The surface this nanobody covers on human dual specificity protein phosphatase 26 is mostly helical, with exposed hydrophobic side chains among polar ones and a strand running alongside.

Target phosphatase domain: NHADEVWPGLYLGDQDMANNRRELRRLGITHVLNASHSRWRGTPEAYEGLGIRYLGVEAHDSPAFDMSIHFQTAADFIHRALSQPGGKILVHCAVGVSRSATLVLAYLMLYHHLTLVEAIKKVKDHRGIIPNRGFLRQLLALDRRLRQ

Starting nanobody: EVQLVESGGGLVQPGGSLRLSCAASGFNFSIRTMSWVRQAPGKGLEWIGRISFFGITSYNPSLKSLVTISRDNSKNTLYLQMNSLRAEDTATYYCARTIYYIGEDGYYPDEFDYWGQGTTVTVSS

The predicted pose of the binder on its target:
């Protein structure tokens, strides 16, 4: 699937889903978080015509990339979207298994107090995610800091 | 309430070194990215660099050889080490809690939601 609902109102998906205006409208997506490392594909103009709030973060799918710089900002945006009546958010990158998945896991840990293992289990029930080994180390560091 | 309190500023001679501290409270410092920014008299803000909670630093290329950012999460303290100071390094130095925001063109510069009061460094003979 190009997108899967991994938590109530929270969709994890690929760039094809992010470009599919018909599907975004059909699902009632109100917010989009783009975790791609290249220039973002959705322009503010494109999503403004659909009434969609947009946040893009620059990220490379590389173990050396410090994804943790985006954890809090992404989690805050996801939380804001899901706290609004009827709010639904797509969190995506190119394939939807590493960069975007990492930010979704961080959100679940920061806002719903899941351990990393619990967050991974919840998301994998709905989508086969494969965060790279560097992102996993960063998520593990977050997990340890939140548990202390 | 979030508080950031810089210290360690003062008068230093050219060629000297100085270490600034920033004491953080009111939030979980150990999971936040932090930055140093400075403002010379009559000038705009100049980003010095940042350090993620994971410990990875990034610096303004023009200052990279002169500065080192570190943190001690057990003390909720951010540090800025400056070496080989010059008169043009005279400025007020601020620590700031970093957030990220996408701009109109998709560029994602560092932004800051909380700032300290600043500490003044004067480099003068």
């Amino acid at each position: 699937n190009h997108a899967d609902e991994v938590w109530p109102g929270l969709y994890l998906g690929d760039q094809d889903m992010a470009n599919n205006r018909r599907e975004l409208r059909r699902l009632g997506i109100t917010h989009v978080l783009n975790a791609s490392h290249s220039r973002w594909r959705g322009t503010p103009e494109a999503y403004e015509g659909l009434g969609i709030r947009y946040l893009g973060v620059e990220a490379h799918d590389s173990p050396a990339f410090d994804m943790s710089i985006h954890f809090q900002t992404a989690a805050d945006f996801i939380h804001r979207a899901l706290s609004q009546p009827g709010g639904k958010i797509l969190v995506h990158c190119a394939v939807g298994v590493s960069r975007s998945a990492t930010l979704v896991l961080a959100y679940l840990m920061l806002y719903h107090h899941l351990t990393l293992v619990e967050a991974i289990k919840k998301v994998k029930d709905h989508r086969g995610i494969i965060p790279n080994r560097g992102f996993l180390r960063q998520l593990l560091a977050l997990d340890r800091r939140l548990r202390q | 309430e979030v508080q950031l309190v810089e210290s360690g500023g003062g008068l230093v001679q050219p060629g000297g070194s100085l270490r600034l501290s920033c004491a953080a409270s009111g939030f979980n410092f150990s999971i936040r990215t932090m930055s140093w920014v400075r403002q010379a008299p009559g000038k705009g803000l100049e980003w010095i660099g940042r350090i993620s909670f994971f410990g990875i630093t990034s610096y303004n290329p023009s200052l990279k050889s002169l500065v080192t950012i570190s943190r001690d999460n057990s003390k909720n303290t951010l540090y800025l080490q400056m070496n080989s100071l010059r008169a043009e390094d005279t400025a007020t130095y601020y620590c700031a809690r970093t957030i990220y925001y996408i701009g109109e063109d998709g560029y994602y510069p560092d932004e800051f939601d909380y700032w300290g009061q600043g500490t003044t460094v004067t480099v003068s003979s």

Numbering is sequential along each chain, without an antibody scheme. Initially, binder Ile31, Phe53 and Phe54 cover the target helix spanning Arg137 to Leu146, while binder Tyr100 lies against target Ile69 and His70. All structures and outcomes here are computational estimates, and none has been measured. Each mutant is compared with the parent sequence, meaning the best nanobody so far.

Problem: What do S30G, I102V, Y108A and D110F do together?

Solution: They are predicted to be beneficial, and this mutant becomes the parent sequence. The pose shifts, and binder Val102 meets target Phe77, a suitably hydrophobic partner, where isoleucine lay against target Gly56. Binder Ala108 grazes the target strand, Gly30 retains a backbone hydrogen bond to target Arg145, and binder Phe110 finds no steady partner. No single mutation can be credited.

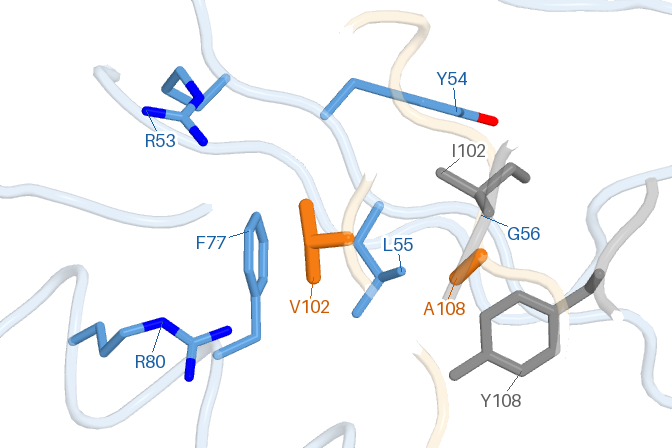
I102V and Y108A, with the old binder overlaid on the new pose, old side chains gray, new ones orange, and target residues including Leu55, Gly56 and Phe77 blue. Dashes in these pictures mark polar contacts in a single prediction; the discussion ignores those that don't recur across predictions.

Problem: How do T33V, F54Y and S58K fare?

Solution: The combination is predicted to be neutral, so the parent sequence stays. Binder Val33 sits more firmly on target Ile69 than threonine did, and binder Tyr54 covers target Gln138 and Ala141 as phenylalanine did. Binder Lys58 makes no lasting contact, and gains elsewhere come with losses.

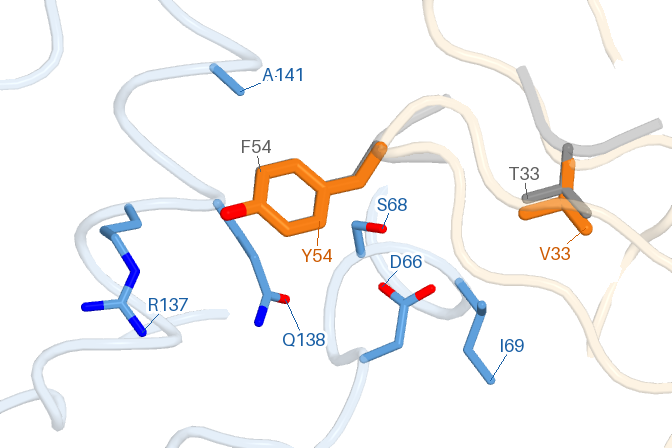
F54Y and T33V beside target Ile69, Gln138 and Ala141.

Problem: What follows from I99L, Y100L, V102I and A108Y in CDR3?

Solution: This mutant is also predicted to be neutral and is set aside. Binder Leu99 reaches target Gln72, while binder Leu100 preserves the backbone hydrogen bond to target Thr73. Binder position 102 trades target Phe77 for His37 and a backbone bond with Gly56, and binder position 108 loses its light touch on the strand. New contacts need not add up to an improvement.

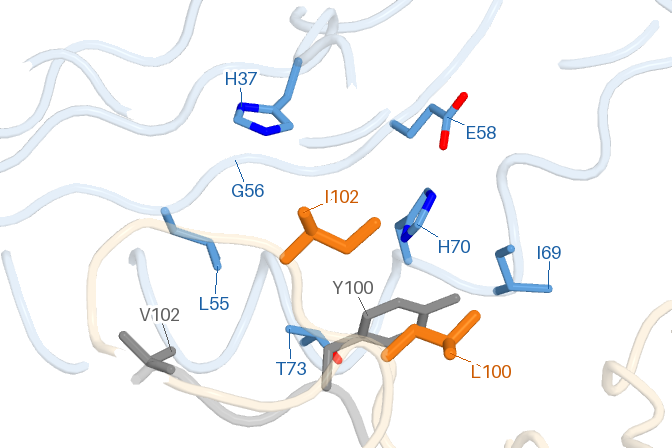
Y100L and V102I with target His37, Gly56, Ile69, His70 and Thr73.

Problem: What if T33V and F54Y come with Y101K?

Solution: The trio is predicted to be beneficial and is carried forward. Replacing threonine's hydroxyl with a methyl suits binder Val33's closer contact with target Ile69. Binder Tyr54 keeps the same partners, and Lys101 brushes target Leu55, where tyrosine had no steady contact. Since the version with S58K was neutral, adding Y101K or omitting S58K probably matters, though the contacts hardly explain why.

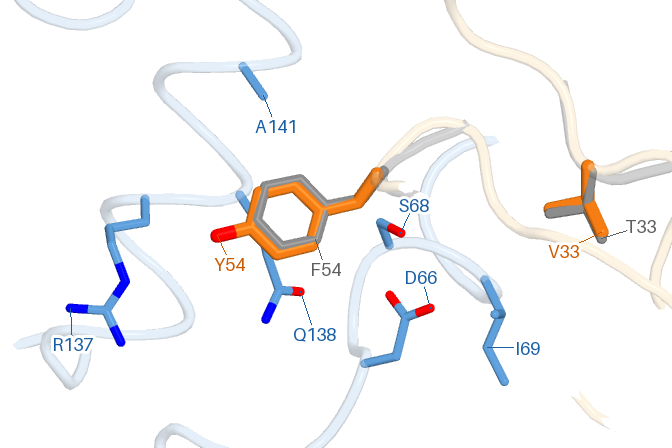
F54Y and T33V near target Ile69, Arg137, Gln138 and Ala141.

Problem: What is the effect of R32Y, Y100G and E111Y?

Solution: They are predicted to be strongly deleterious. In the parent sequence, binder Arg32 rests on target Gln72, binder Tyr100 covers target Ile69, His70 and Thr73, and binder Glu111 has no steady partner. The mutant cannot be placed reliably, leaving the cause unresolved.

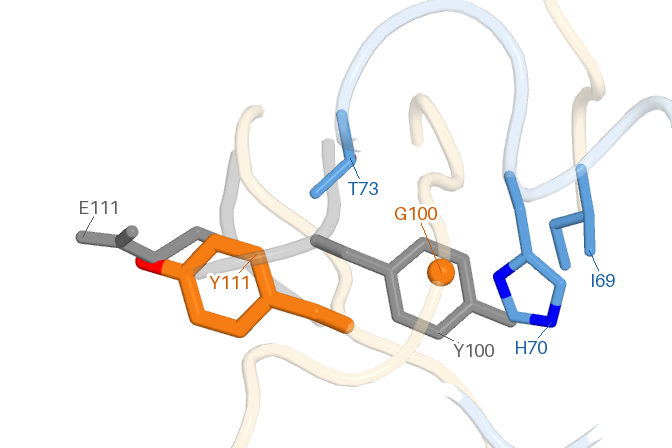
Y100G and E111Y with target Ile69, His70 and Thr73.

Problem: And S58K alongside Y100G and E111Y?

Solution: This set is predicted to be deleterious. Binder Gly100 keeps the backbone bond to target Thr73, which needs no side chain, but gives up the ring's packing. Neither Lys58 nor Tyr111 of the binder adds a contact, so that loss may go largely uncompensated in this combination.

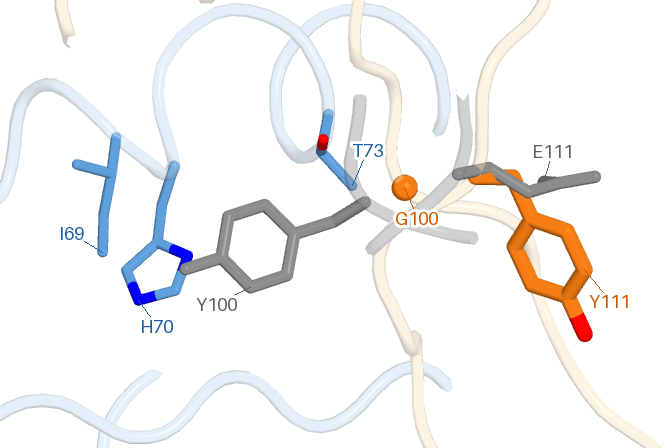
Y100G and E111Y, shown with target residues Ile69, His70 and Thr73.

Problem: Where do R32N, F53L and D105H lead?

Solution: The result is predicted to be strongly deleterious. Binder Phe53 spans target Ser68, Phe71, Ala141, Leu142 and Arg145, whereas leucine misses the last two, suggesting that it underfills this largely hydrophobic patch. Binder position 32 also loses target Gln72, and binder position 105 its faint contact with target Arg41 and Thr43, so the blame may be shared.

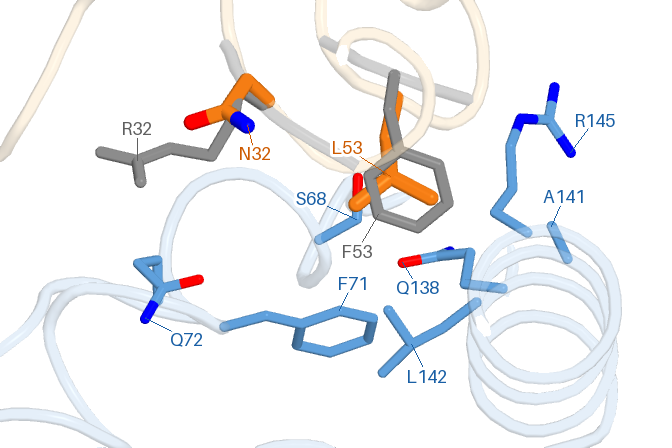
F53L and R32N among target Phe71, Gln72, Ala141, Leu142 and Arg145.

Problem: How does the nanobody respond to R32Y, I56T and Y100L?

Solution: These mutations are predicted to be deleterious. Binder Thr56 adds a hydrogen bond to target Asp66, which isoleucine only leaned on. However, binder Leu100 loses tyrosine's packing against target His70 and Thr73, and binder Tyr32 only skims target Gln72. The new polar contacts, including a salt bridge from binder Glu104 to target Arg53, apparently do not compensate.

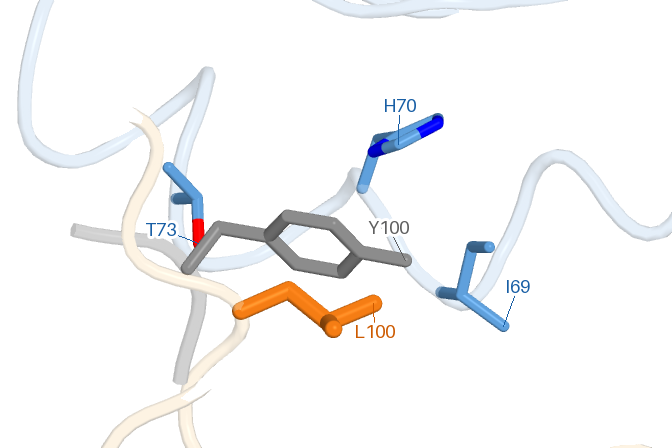
Y100L beside target Ile69, His70 and Thr73.

Problem: What about R32Y, S52N, Y54F and Y107S?

Solution: Together they are predicted to be strongly deleterious, and no dependable pose emerges. In the parent sequence, binder Ser52 hydrogen bonds to target Asp66, and binder Tyr107 lies against target His37 and Arg39. Lengthening the first and shrinking the second could disturb both sites, although neither change is isolated.

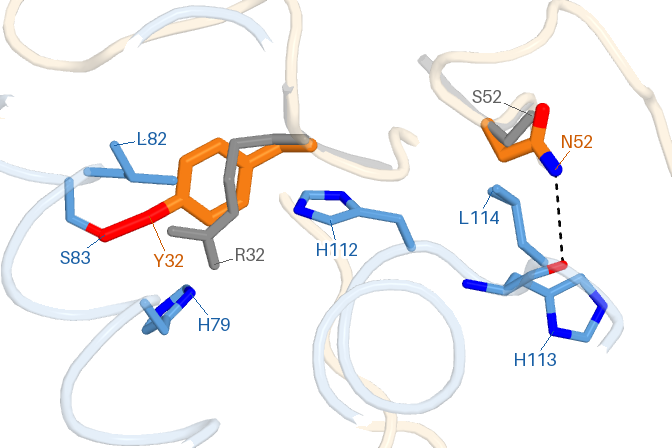
R32Y and S52N, with the old binder overlaid on the new pose and target His79, Leu82, His112 and Leu114 drawn.

Problem: What happens with F53W, Y54S and Y100L?

Solution: This mutant is predicted to be strongly deleterious. All three mutations replace binder rings that contact the target, and the resulting placement is uncertain. Tryptophan may be too bulky for the space binder Phe53 fills, while serine offers little surface to cover target Gln138 and Ala141.

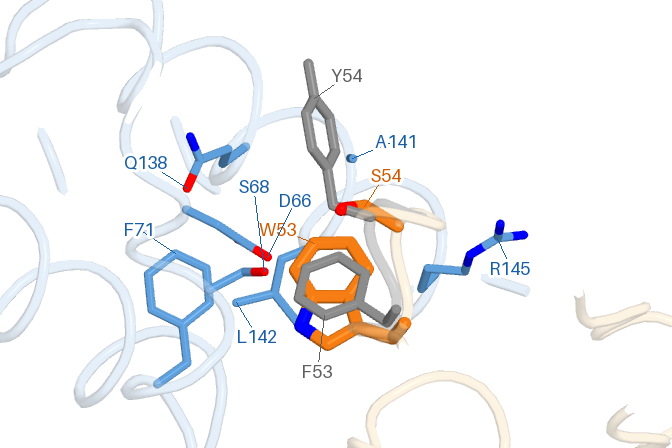
F53W and Y54S with target Phe71, Gln138, Ala141 and Leu142.

Problem: How do G30S, R32Y, V102I and A108Y compare with the parent sequence?

Solution: They are predicted to be strongly deleterious. Three restore larger starting residues, including at binder Val102, which touches target Phe77, and binder Ala108, beside the target strand. Crowding is conceivable, but V102I and A108Y appeared in a neutral mutant earlier, and there is no trustworthy pose to settle it.

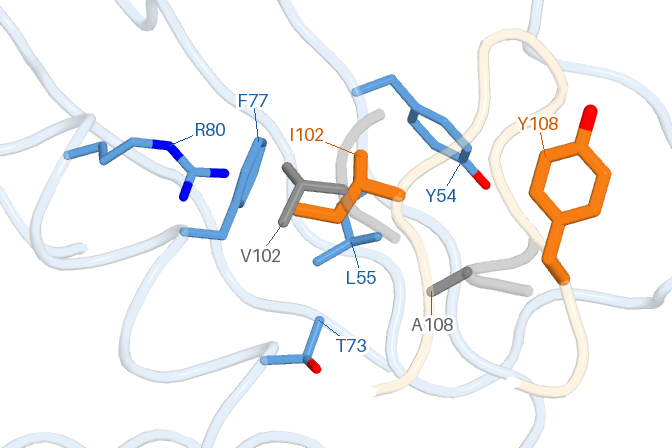
V102I and A108Y near target Tyr54, Leu55 and Phe77.

Problem: What comes of V33F, R50F and I56N?

Solution: The combination is predicted to be strongly deleterious. In the parent sequence, binder Val33 contacts target Ile69, binder Arg50 just reaches it, and binder Ile56 rests on target Asp66. Two phenyl rings might overcrowd target Ile69, though the mutant's pose is too uncertain to tell.

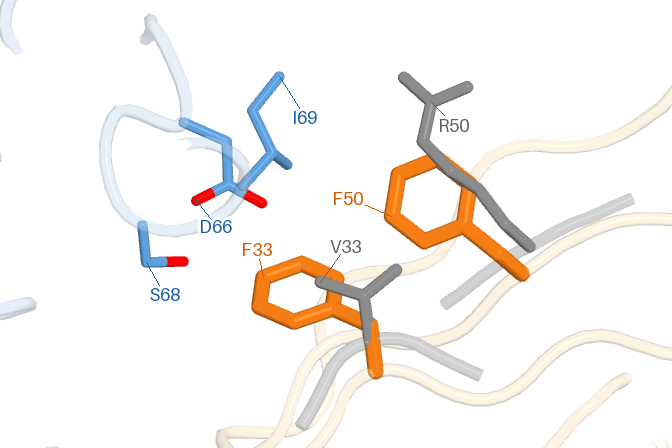
V33F and R50F with target Asp66, Ser68 and Ile69.

Problem: What do N28A, R32Y, F53E and D105L bring?

Solution: These are predicted to be strongly deleterious, with no reliable placement. Binder Asn28 and Asp105 make only glancing contacts in the parent sequence, whereas Phe53 is central. A carboxylate should suit target Phe71 and Leu142 poorly, making F53E a plausible but unproven cause.

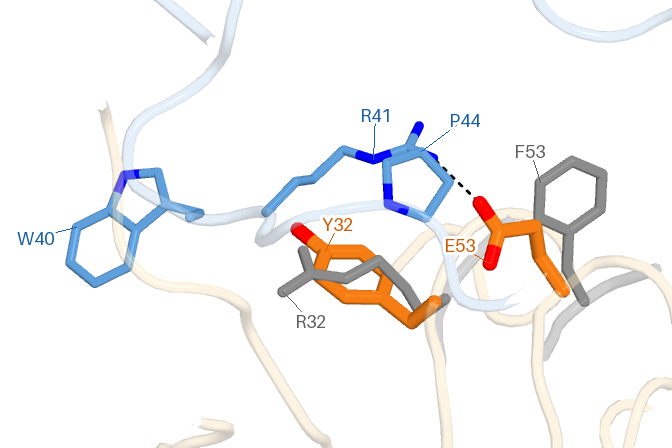
F53E and R32Y, with the old binder overlaid on the new pose and target Trp40, Arg41 and Pro44 drawn.

Problem: What if R32Y and Y100G come with P109E?

Solution: This mutant is predicted to be beneficial and becomes the parent sequence. Binder Gly100 loses the ring's packing, but its backbone now hydrogen bonds to target Gln72 as well as Thr73. Binder Ala108 gains a backbone bond with target Gly56, while binder Tyr32 and Val33 let go of target Gln72 and Ile69. Binder Glu109 has no steady partner, but removing proline may let CDR3 settle against the strand. The same pair with E111Y was strongly deleterious, so context evidently matters.

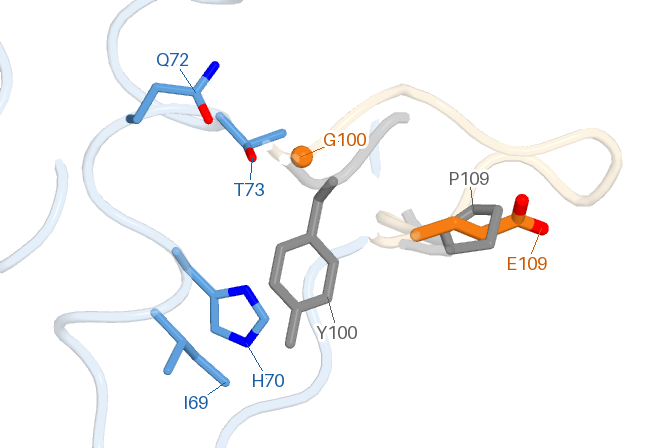
Y100G and P109E with target Ile69, His70, Gln72 and Thr73.

Problem: How do K101Y, V102L and A108V turn out?

Solution: They are predicted to be strongly deleterious and are not kept. In the parent sequence, binder Lys101 grazes target Thr73, binder Val102 contacts target Leu55 and Phe77, and binder Ala108 bonds to target Gly56. Bulkier side chains might spoil that close approach, but no convincing pose is available to confirm it.

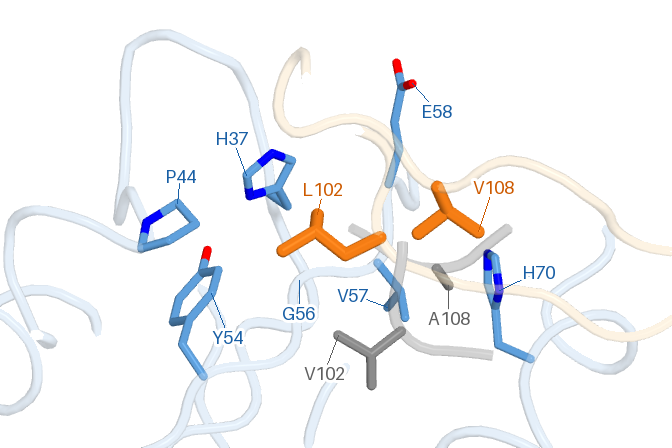
A108V and V102L with target His37, Tyr54, Gly56 and Val57.

The best design combines S30G, R32Y, T33V, F54Y, Y100G, Y101K, I102V, Y108A, P109E and D110F. It is predicted to be far better than the start, with moderate confidence in its modelled interface.

Final nanobody: EVQLVESGGGLVQPGGSLRLSCAASGFNFGIYVMSWVRQAPGKGLEWIGRISFYGITSYNPSLKSLVTISRDNSKNTLYLQMNSLRAEDTATYYCARTIGKVGEDGYAEFEFDYWGQGTTVTVSS

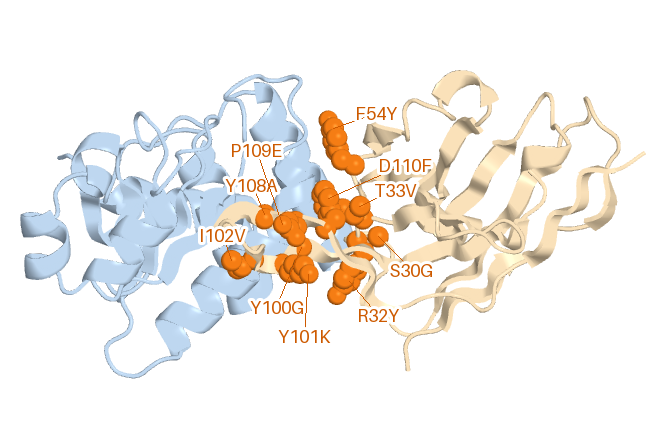
The whole final complex, with the target pale blue, the binder pale orange and side chains that differ from the start as orange spheres.

On the target's helices, the predictions favor hydrophobic packing: binder Phe53 against target Phe71, Ala141 and Leu142, flanked by binder Ile31 and an aromatic ring at 54. Binder Ser52 supplies a small hydrogen bond donor for target Asp66, with binder Ile56 packed alongside, and the Gly30 backbone bonds to target Arg145.

In CDR3, they favor a close backbone approach, with binder Gly100 bonding to target Gln72 and Thr73, and binder Gly106 and Ala108 to target Gly56. Glycine at binder position 100 is favored only in the mutant that also carries P109E. Around these bonds, binder Val102 covers target Leu55 and Phe77, while binder rings Tyr107 and Phe110 meet target Arg39 and Ile69.

The predictions disfavor combinations that replace binder Phe53 or Ser52, put rings at both 33 and 50, or enlarge 102 and 108 in the final loop, although each warning rests on mutations made in groups.